# Nanobody recognition of a bacterial nucleotidyltransferase domain-containing protein

The target is a nucleotidyltransferase domain-containing protein from bacteria.

Target sequence: MVAAESEIVVIALIVDNTVQIAELCRRQIVRKLEVFGSATTDRFDSATSDVDMIVDLEPYSDDIADRYLDLAYGLEEILGRSVDLITSRSIRNPYFRLAVDSQRETVYEDVNREAAA

Starting nanobody, numbered sequentially along its chain: EVQLLESGGGLVQAGDSLRLSCAASGRTDSLLLMGWFRQAPGKEREFVAAISWRRGRTYYADSVKGRFTISRDNAKNTVYLQMNSLKPEDTAIYYCAAADSNGSFSPRRPDFYDYWGQGTQVTVSS

Folding the sequences together gives this model.
């Protein structure tokens, strides 16, 4: 039985660049970076689609805007397209959270801080 | 509170340059970001560029990369948008925006920004 044939697929654009993405995430002290939306489906249009991502930048510091912009710019340079980068802190709507949770895949996670609060 | 005042808009020909200014006044020491948005007739307000208040990191919409440059004059609390190689599709009202909230932190979204200027018209004729 072939189940979930189009459920969650991380597009090749992300997979082919995981080393560069990881290096950027380490520089910007990212705890976790995830992809969601069309980049997790076979409906991604490589010519026109934005890449939707969720980032955990906790704990926030006085340089949070600098970290965010350097991350967003770096991701767009690596991926060659616009990135809609939202923070974990900004996901407050429970219905949106449920929809995103069903379609998100981890791209980077800092294993050294995963257990720490 | 923060007040924002834009200037520098006008009518130009395709290929020309313009420089927009946005002077920030009031309690500017807590700002995180300033940026520019634009709204063409019949369209939603769209992101153009942003600059971090602390270190001056920049971020651009794809449609303007390589043509527009956002910058900041620290002494004047003023942000600039240098617009080169203007095209008719750049015609819009340009709005300066600023944010001091770190909750959502979504620089491409208008609802992230707490303060807005009144806008300045840029018209690019072909």
């Amino acid at each position: 039985m072939v189940a979930a044939e189009s459920e969650i697929v991380v597009i090749a654009l992300i997979v082919d660049n995981t080393v560069q993405i990881a290096e950027l995430c380490r520089r910007q002290i990212v705890r976790k970076l995830e992809v969601f939306g069309s980049a997790t489906t076979d409906r991604f249009d490589s010519a026109t689609s934005d890449v939707d991502m969720i980032v955990d930048l906790e704990p926030y510091s006085d340089d949070i805007a600098d970290r965010y912009l350097d991350l967003a710019y770096g991701l767009e340079e690596i991926l060659g397209r616009s990135v809609d980068l939202i923070t974990s802190r900004s996901i407050r709507n429970p219905y949106f959270r449920l929809a995103v949770d069903s379609q998100r895949e981890t791209v980077y996670e800092d294993v050294n801080r995963e257990a720490a609060a | 509170e923060v007040q924002l005042l834009e200037s520098g808009g006008g009518l130009v020909q395709a290929g020309d340059s313009l420089r927009l200014s946005c002077a920030a006044s009031g309690r500017t020491d807590s700002l995180l970001l300033m940026g520019w948005f634009r709204q063409a007739p019949g369209k939603e307000r769209e992101f153009v560029a942003a600059i971090s208040w602390r270190r001056g990191r920049t971020y651009y919409a794809d449609s303007v990369k390589g043509r527009f440059t956002i910058s900041r004059d620290n002494a004047k609390n003023t942000v600039y948008l240098q617009m080169n190689s203007l095209k008719p599709e750049d015609t819009a009202i340009y709005y300066c925006a600023a944010a001091d909230s770190n909750g959502s932190f979504s620089p491409r979204r208008p609802d992230f920004y707490d303060y807005w200027g009144q806008g300045t018209q840029v018209t690019v004729s072909s």

All structures and outcomes here are computed, and none comes from experiment.

## 1. L32F

With L32F, predicted engagement of the target wanes relative to the starting design. The binder's L32, in CDR1, only grazes target A65, and with phenylalanine there the complex cannot be modelled reliably. The ring may be too bulky, but no contacts are available to confirm this.

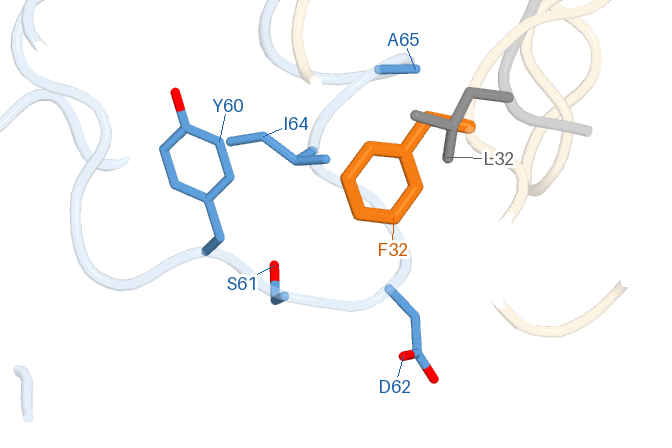
L32F beside target Y60, S61, D62, I64 and A65, with the old side chain gray, the new one orange and target residues blue. Throughout, dashed lines are the polar contacts of just the one model drawn; some don't hold up in repeat predictions, and the text doesn't count them.

## 2. R55L

With R55L, predicted binding stays about where it was. Arginine and leucine at this CDR2 position both rest against target D66 and hydrogen-bond to it through their backbone. Any side chain leaves that backbone group available, which may explain why the charge is dispensable. The starting design remains the running best.

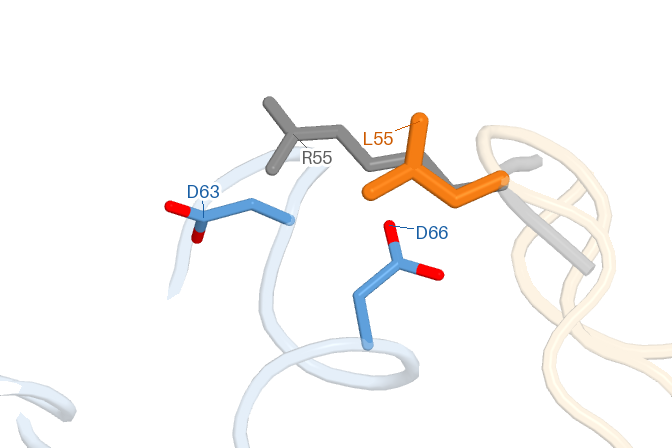
R55L near target D63 and D66.

## 3. L33F + F105L

L33F + F105L probably leaves the binder holding the target far less tightly. In the running best, L33 of CDR1 lies against target L69, and F105 of CDR3 against target A65 and Y68. The variant yields no trustworthy pose. Both swaps reshape hydrophobic contacts with one helix, and neither can be blamed individually.

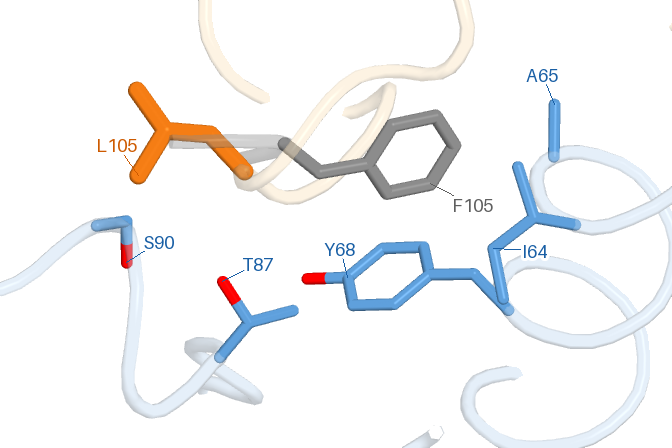
F105L with target I64, A65, Y68, T87 and S90.

## 4. N102Y + G103N

In the model, N102Y + G103N renders the binder hardly more or less sticky toward the target. Both CDR3 positions originally just brush the surface. Now Y102 meets target A65, Y68 and T87, and the backbone of N103 hydrogen-bonds to target Y68.

The pose also shifts. Binder R55 gains a salt bridge to target D70, while R54 exchanges its salt bridge to target D62 for a hydrogen bond to that residue's backbone, and S52 loses its packing against target A65 and D66. Gains and losses appear to cancel, and the pair is not kept.

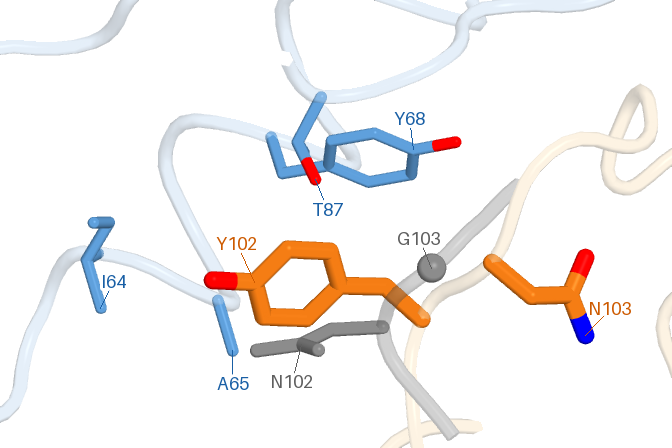
N102Y + G103N near target I64, A65, Y68 and T87, with the old binder laid onto the new pose.

## 5. R55K + G56Y

Given R55K + G56Y, the variant is expected to roughly equal the running best in binding. Lysine keeps the packing and backbone hydrogen bond to target D66, as leucine did. Tyrosine at binder position 56 skims D66 just as glycine does, so its ring finds no real partner. Neither swap is retained.

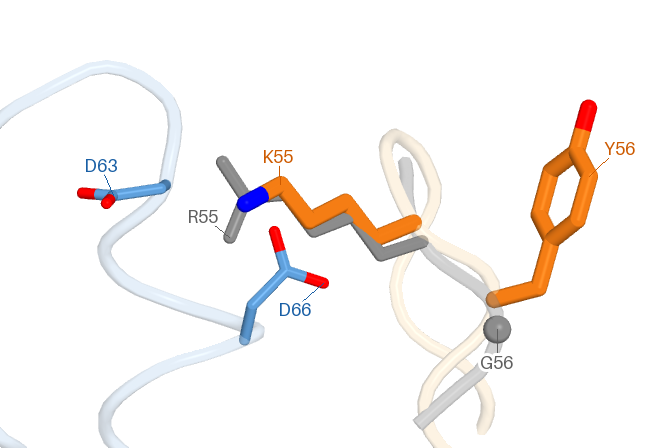
R55K + G56Y beside target D63 and D66.

## 6. P107A

P107A is likely a large improvement in predicted binding. Proline in CDR3 presses against target Y68 and L69. Alanine gives up L69 but stays against Y68 and adds a backbone hydrogen bond to it. Nearby, the backbones of binder G103 and F105 form hydrogen bonds with target T87, including a main-chain pairing between F105 and T87.

Proline lacks an amide hydrogen and restricts the backbone, so replacing it plausibly lets the loop settle against the target's strand. This variant becomes the running best.

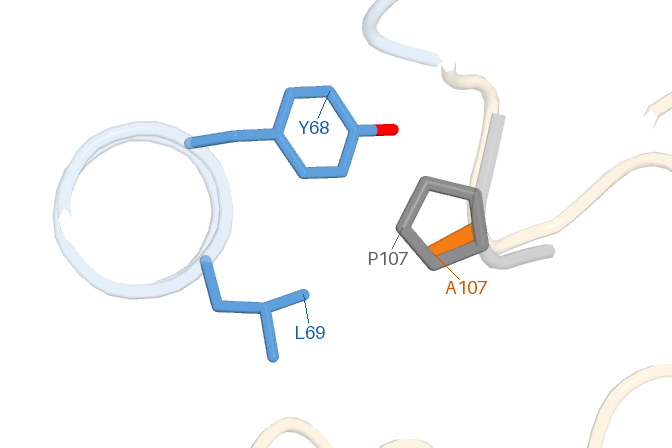
P107A against target Y68 and L69.

## 7. R54H

With R54H, computed engagement of the target persists essentially unchanged. The arginine in CDR2 forms a salt bridge with target D62. Histidine instead touches target D62, D63 and D66, hydrogen-bonding to D66 and to the backbone of D62. Elsewhere, binder F105 reaches target Y60 and G103 loses its bond to T87. This acidic patch seems to accept hydrogen bonds in place of a charge pair. The swap is not adopted.

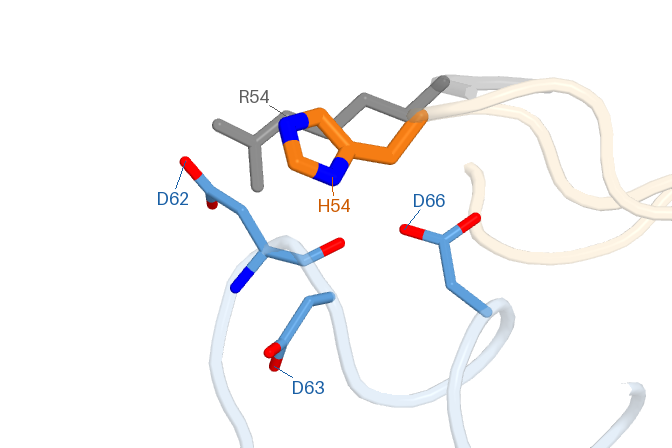
R54H among target D62, D63 and D66.

## 8. L33I + F105L

For L33I + F105L, the prediction is that binding more or less stays put. Isoleucine preserves the contact with target L69. L105 loses target A65 but still lies against I64, Y68 and T87, and keeps the backbone hydrogen bonds to T87 and S90.

Leucine can therefore serve at binder position 105. That casts suspicion on L33F in variant 3, although that design also still had P107. The running best is unchanged.

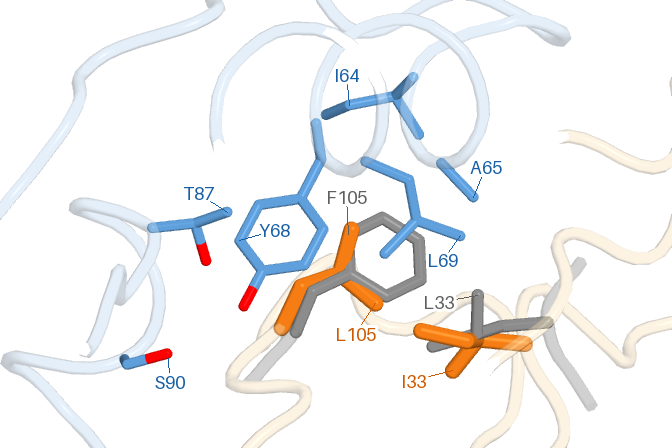
L33I + F105L with target I64, A65, Y68, L69, T87 and S90.

## 9. R54P + Y59H

R54P + Y59H probably leaves the binder gripping the target about as tightly as before. Proline gives up the salt bridge to target D62 and touches D63 instead. Histidine retains the tyrosine's contacts with target L69 and A72 and its hydrogen bond to E76, but loses Y73 and the bond to the V83 backbone. Binder S52 newly touches target L69. Again the salt bridge at position 54 looks optional, and the pair is set aside.

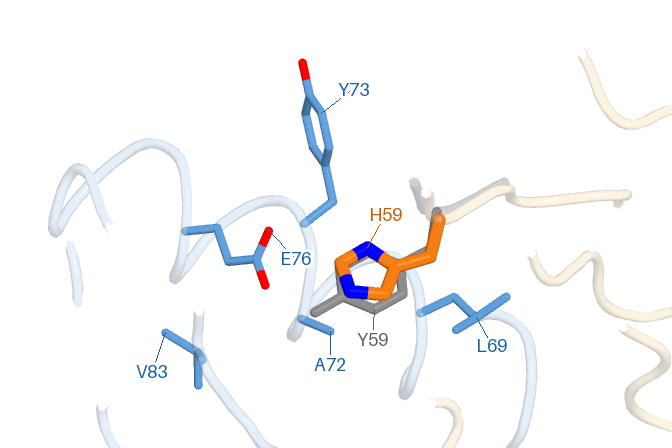
Y59H with target L69, A72, Y73, E76 and V83.

## 10. R108S

R108S is modelled to render the binder less sticky toward the target. In the running best, this CDR3 arginine forms a salt bridge with target E76, hydrogen-bonds to the backbone of V83 and lies along D84. Serine offers only a hydrogen bond to D84, and binder Y59 slips off target L69. A short, neutral side chain apparently cannot span these acidic residues, so arginine stays.

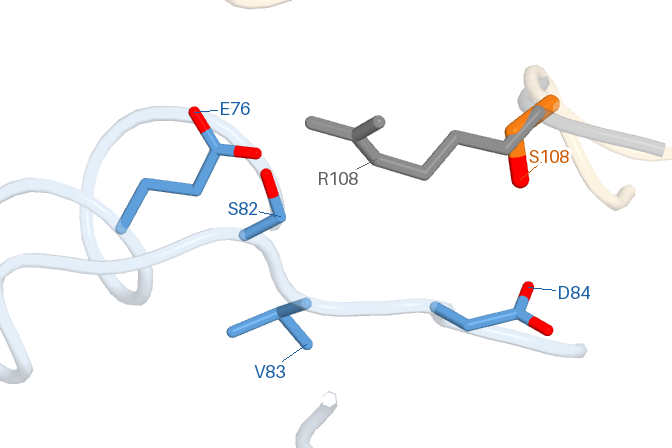
R108S near target E76, S82, V83 and D84.

## 11. R108D

Given R108D, the variant is expected to fall far short of the running best in binding. Aspartate loses all of the arginine's contacts and places a negative charge close to target D84. Serine removed an attraction, whereas aspartate probably adds repulsion too, which fits the steeper decline.

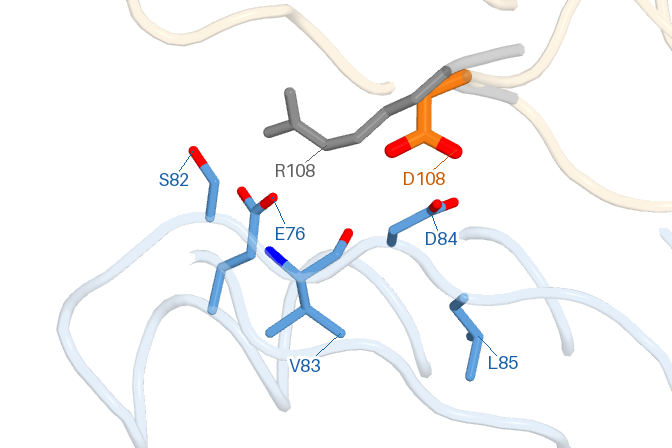
R108D near target E76, S82, V83, D84 and L85.

## 12. I51L + A107M

I51L + A107M is likely a setback for binding. Either residue at position 51 of CDR2 scarcely reaches target L69. Methionine at 107 keeps alanine's packing and backbone bond with target Y68 and extends to L69, while binder Y59 loses its own contact with L69. Crowding by methionine is a reasonable guess, but the pair does not isolate it. Both swaps are dropped.

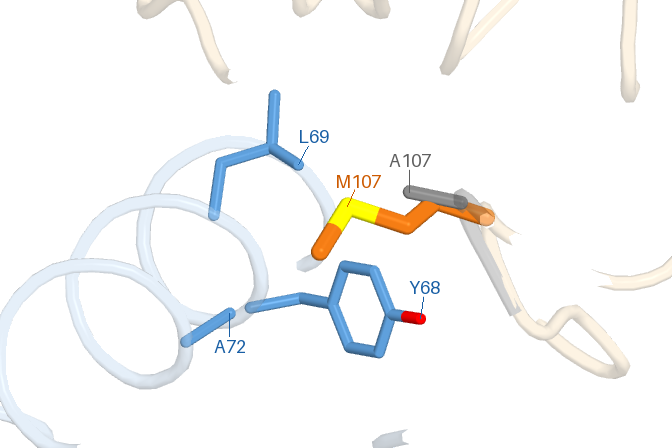
A107M against target Y68, L69 and A72.

## 13. G103V

With G103V, predicted engagement of the target holds roughly level. The glycine's backbone hydrogen bond to target T87 disappears, and valine finds no lasting contact. Neighbouring binder S104 picks up hydrogen bonds to T87, while F105 loses its bond to target S90 and F112 its packing there. The loop seems able to redistribute its contacts without net gain, and glycine is retained.

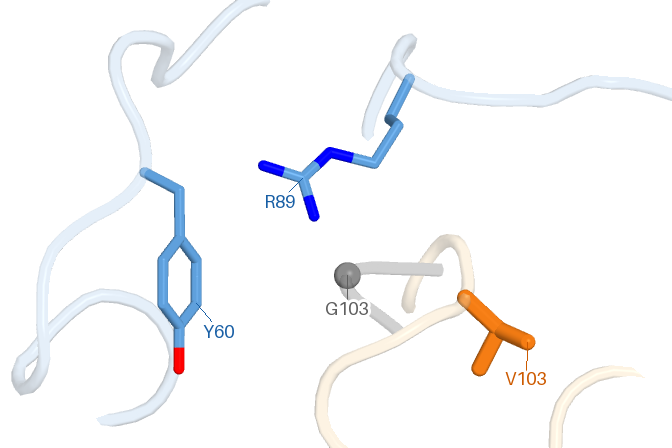
G103V near target Y60 and R89.

## 14. S104V + F105L

With S104V + F105L, predicted binding goes up. Serine at 104 touches target S90, whereas valine lies against both R89 and S90. Leucine at 105 keeps phenylalanine's contacts with target I64, A65, Y68 and T87 and the backbone bonds to T87, though not the one to S90. Binder F112 gains target F96, while G103 and S106 lose hydrogen bonds to target T87 and D84, respectively.

Added nonpolar contact may outweigh the lost bonds, but neither swap is tested alone. Both are carried into the new running best.

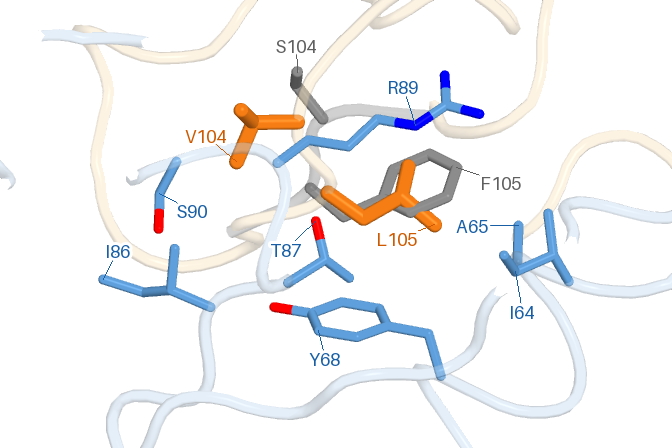
S104V + F105L with target I64, A65, Y68, I86, T87, R89 and S90.

## 15. L32F

On this new background, L32F probably leaves the binder attached less tightly. Leucine now nestles against target Y60 and I64, and phenylalanine keeps only I64. Binder L105, R109 and F112 also lose contact with target A65, I86 and F96, respectively. The ring may disturb the seating of CDR3, a reading consistent with variant 1. Leucine stays.

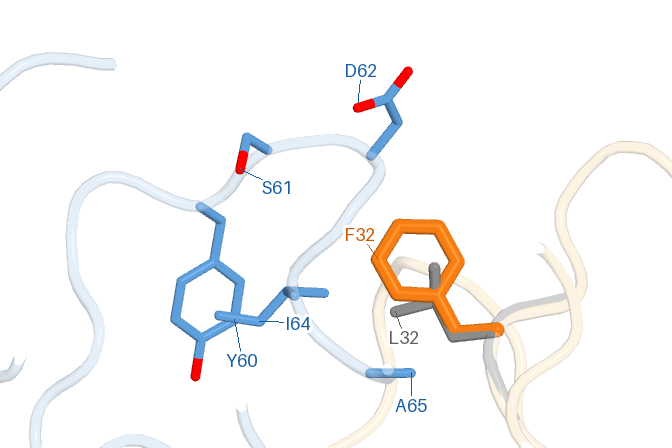
L32F beside target Y60, S61, D62, I64 and A65.

## 16. A107V

According to the model, A107V renders the binder less sticky toward the target. Valine retains the packing and backbone bond with target Y68 and adds contact with L69. Binder G103 regains its bond to target T87, but L105 loses target A65 and R109 no longer lies against D84 and I86.

Proline, methionine and valine all reach target L69, and each design carrying one trails its alanine counterpart. Extra bulk here plausibly lifts the loop away from other partners, so alanine is kept.

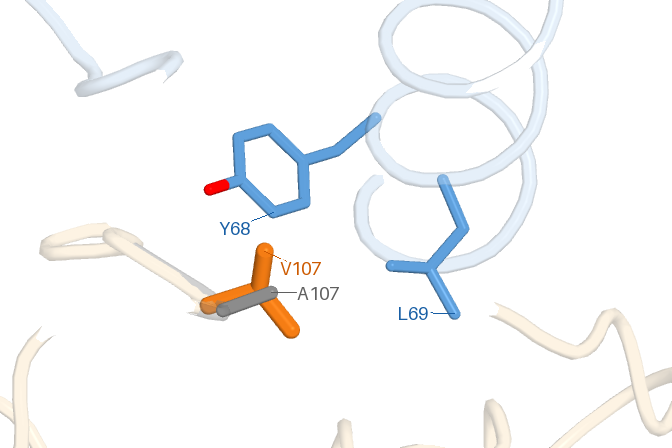
A107V against target Y68 and L69.

## 17. L105S

Given L105S, the variant is expected to bind less well than the running best. Leucine sits among target I64, A65, Y68 and T87 with its backbone bonded to T87. Serine loses all of this and merely brushes target L85, I86 and S90. Binder G103, V104 and F112 lose target Y60, R89 and F96, respectively, and new contacts from L33 and S106 do not compensate. A large hydrophobic side chain seems needed to hold the backbone in its bonding position.

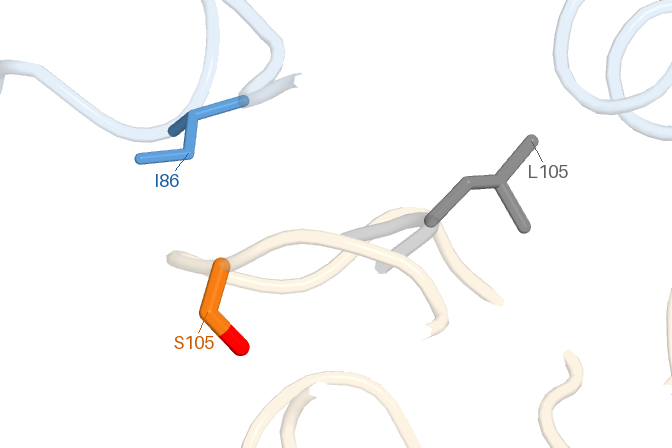
L105S near target I86, with the old binder laid onto the new pose.

## What the target wants from a binder

The overall best is variant 14, which carries P107A + S104V + F105L. Its interface is modelled with confidence, and it is predicted to bind far better than the starting design.

Final sequence: EVQLLESGGGLVQAGDSLRLSCAASGRTDSLLLMGWFRQAPGKEREFVAAISWRRGRTYYADSVKGRFTISRDNAKNTVYLQMNSLKPEDTAIYYCAAADSNGVLSARRPDFYDYWGQGTQVTVSS

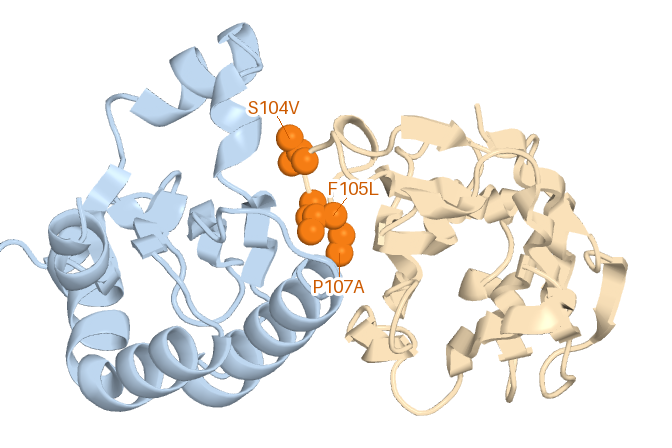
The whole final complex, with the target pale blue, the binder pale orange and the side chains that differ from the start as orange spheres.

The predictions favor a CDR3 that lies closely against the target's Y68 helix and T87 strand. Binder position 107 does best with alanine, which is small and leaves the backbone free to bond with target Y68. Position 105 needs a substantial hydrophobic residue, leucine or phenylalanine, and valine at 104 is favored in combination with that leucine. Position 108 calls for arginine between target E76 and D84. Binder R109 also pairs with target D52 and D84, and R57 with target D70, though neither is varied.

In CDR1, the predictions favor leucine at 32 and tolerate leucine or isoleucine at 33. In CDR2, positions 54 to 56 accept varied side chains without clear gain, and tyrosine or histidine at 59 can bond to target E76.

The choices to avoid are proline or added bulk at 107, serine at 105, serine or especially aspartate at 108, and phenylalanine at 32 and possibly at 33.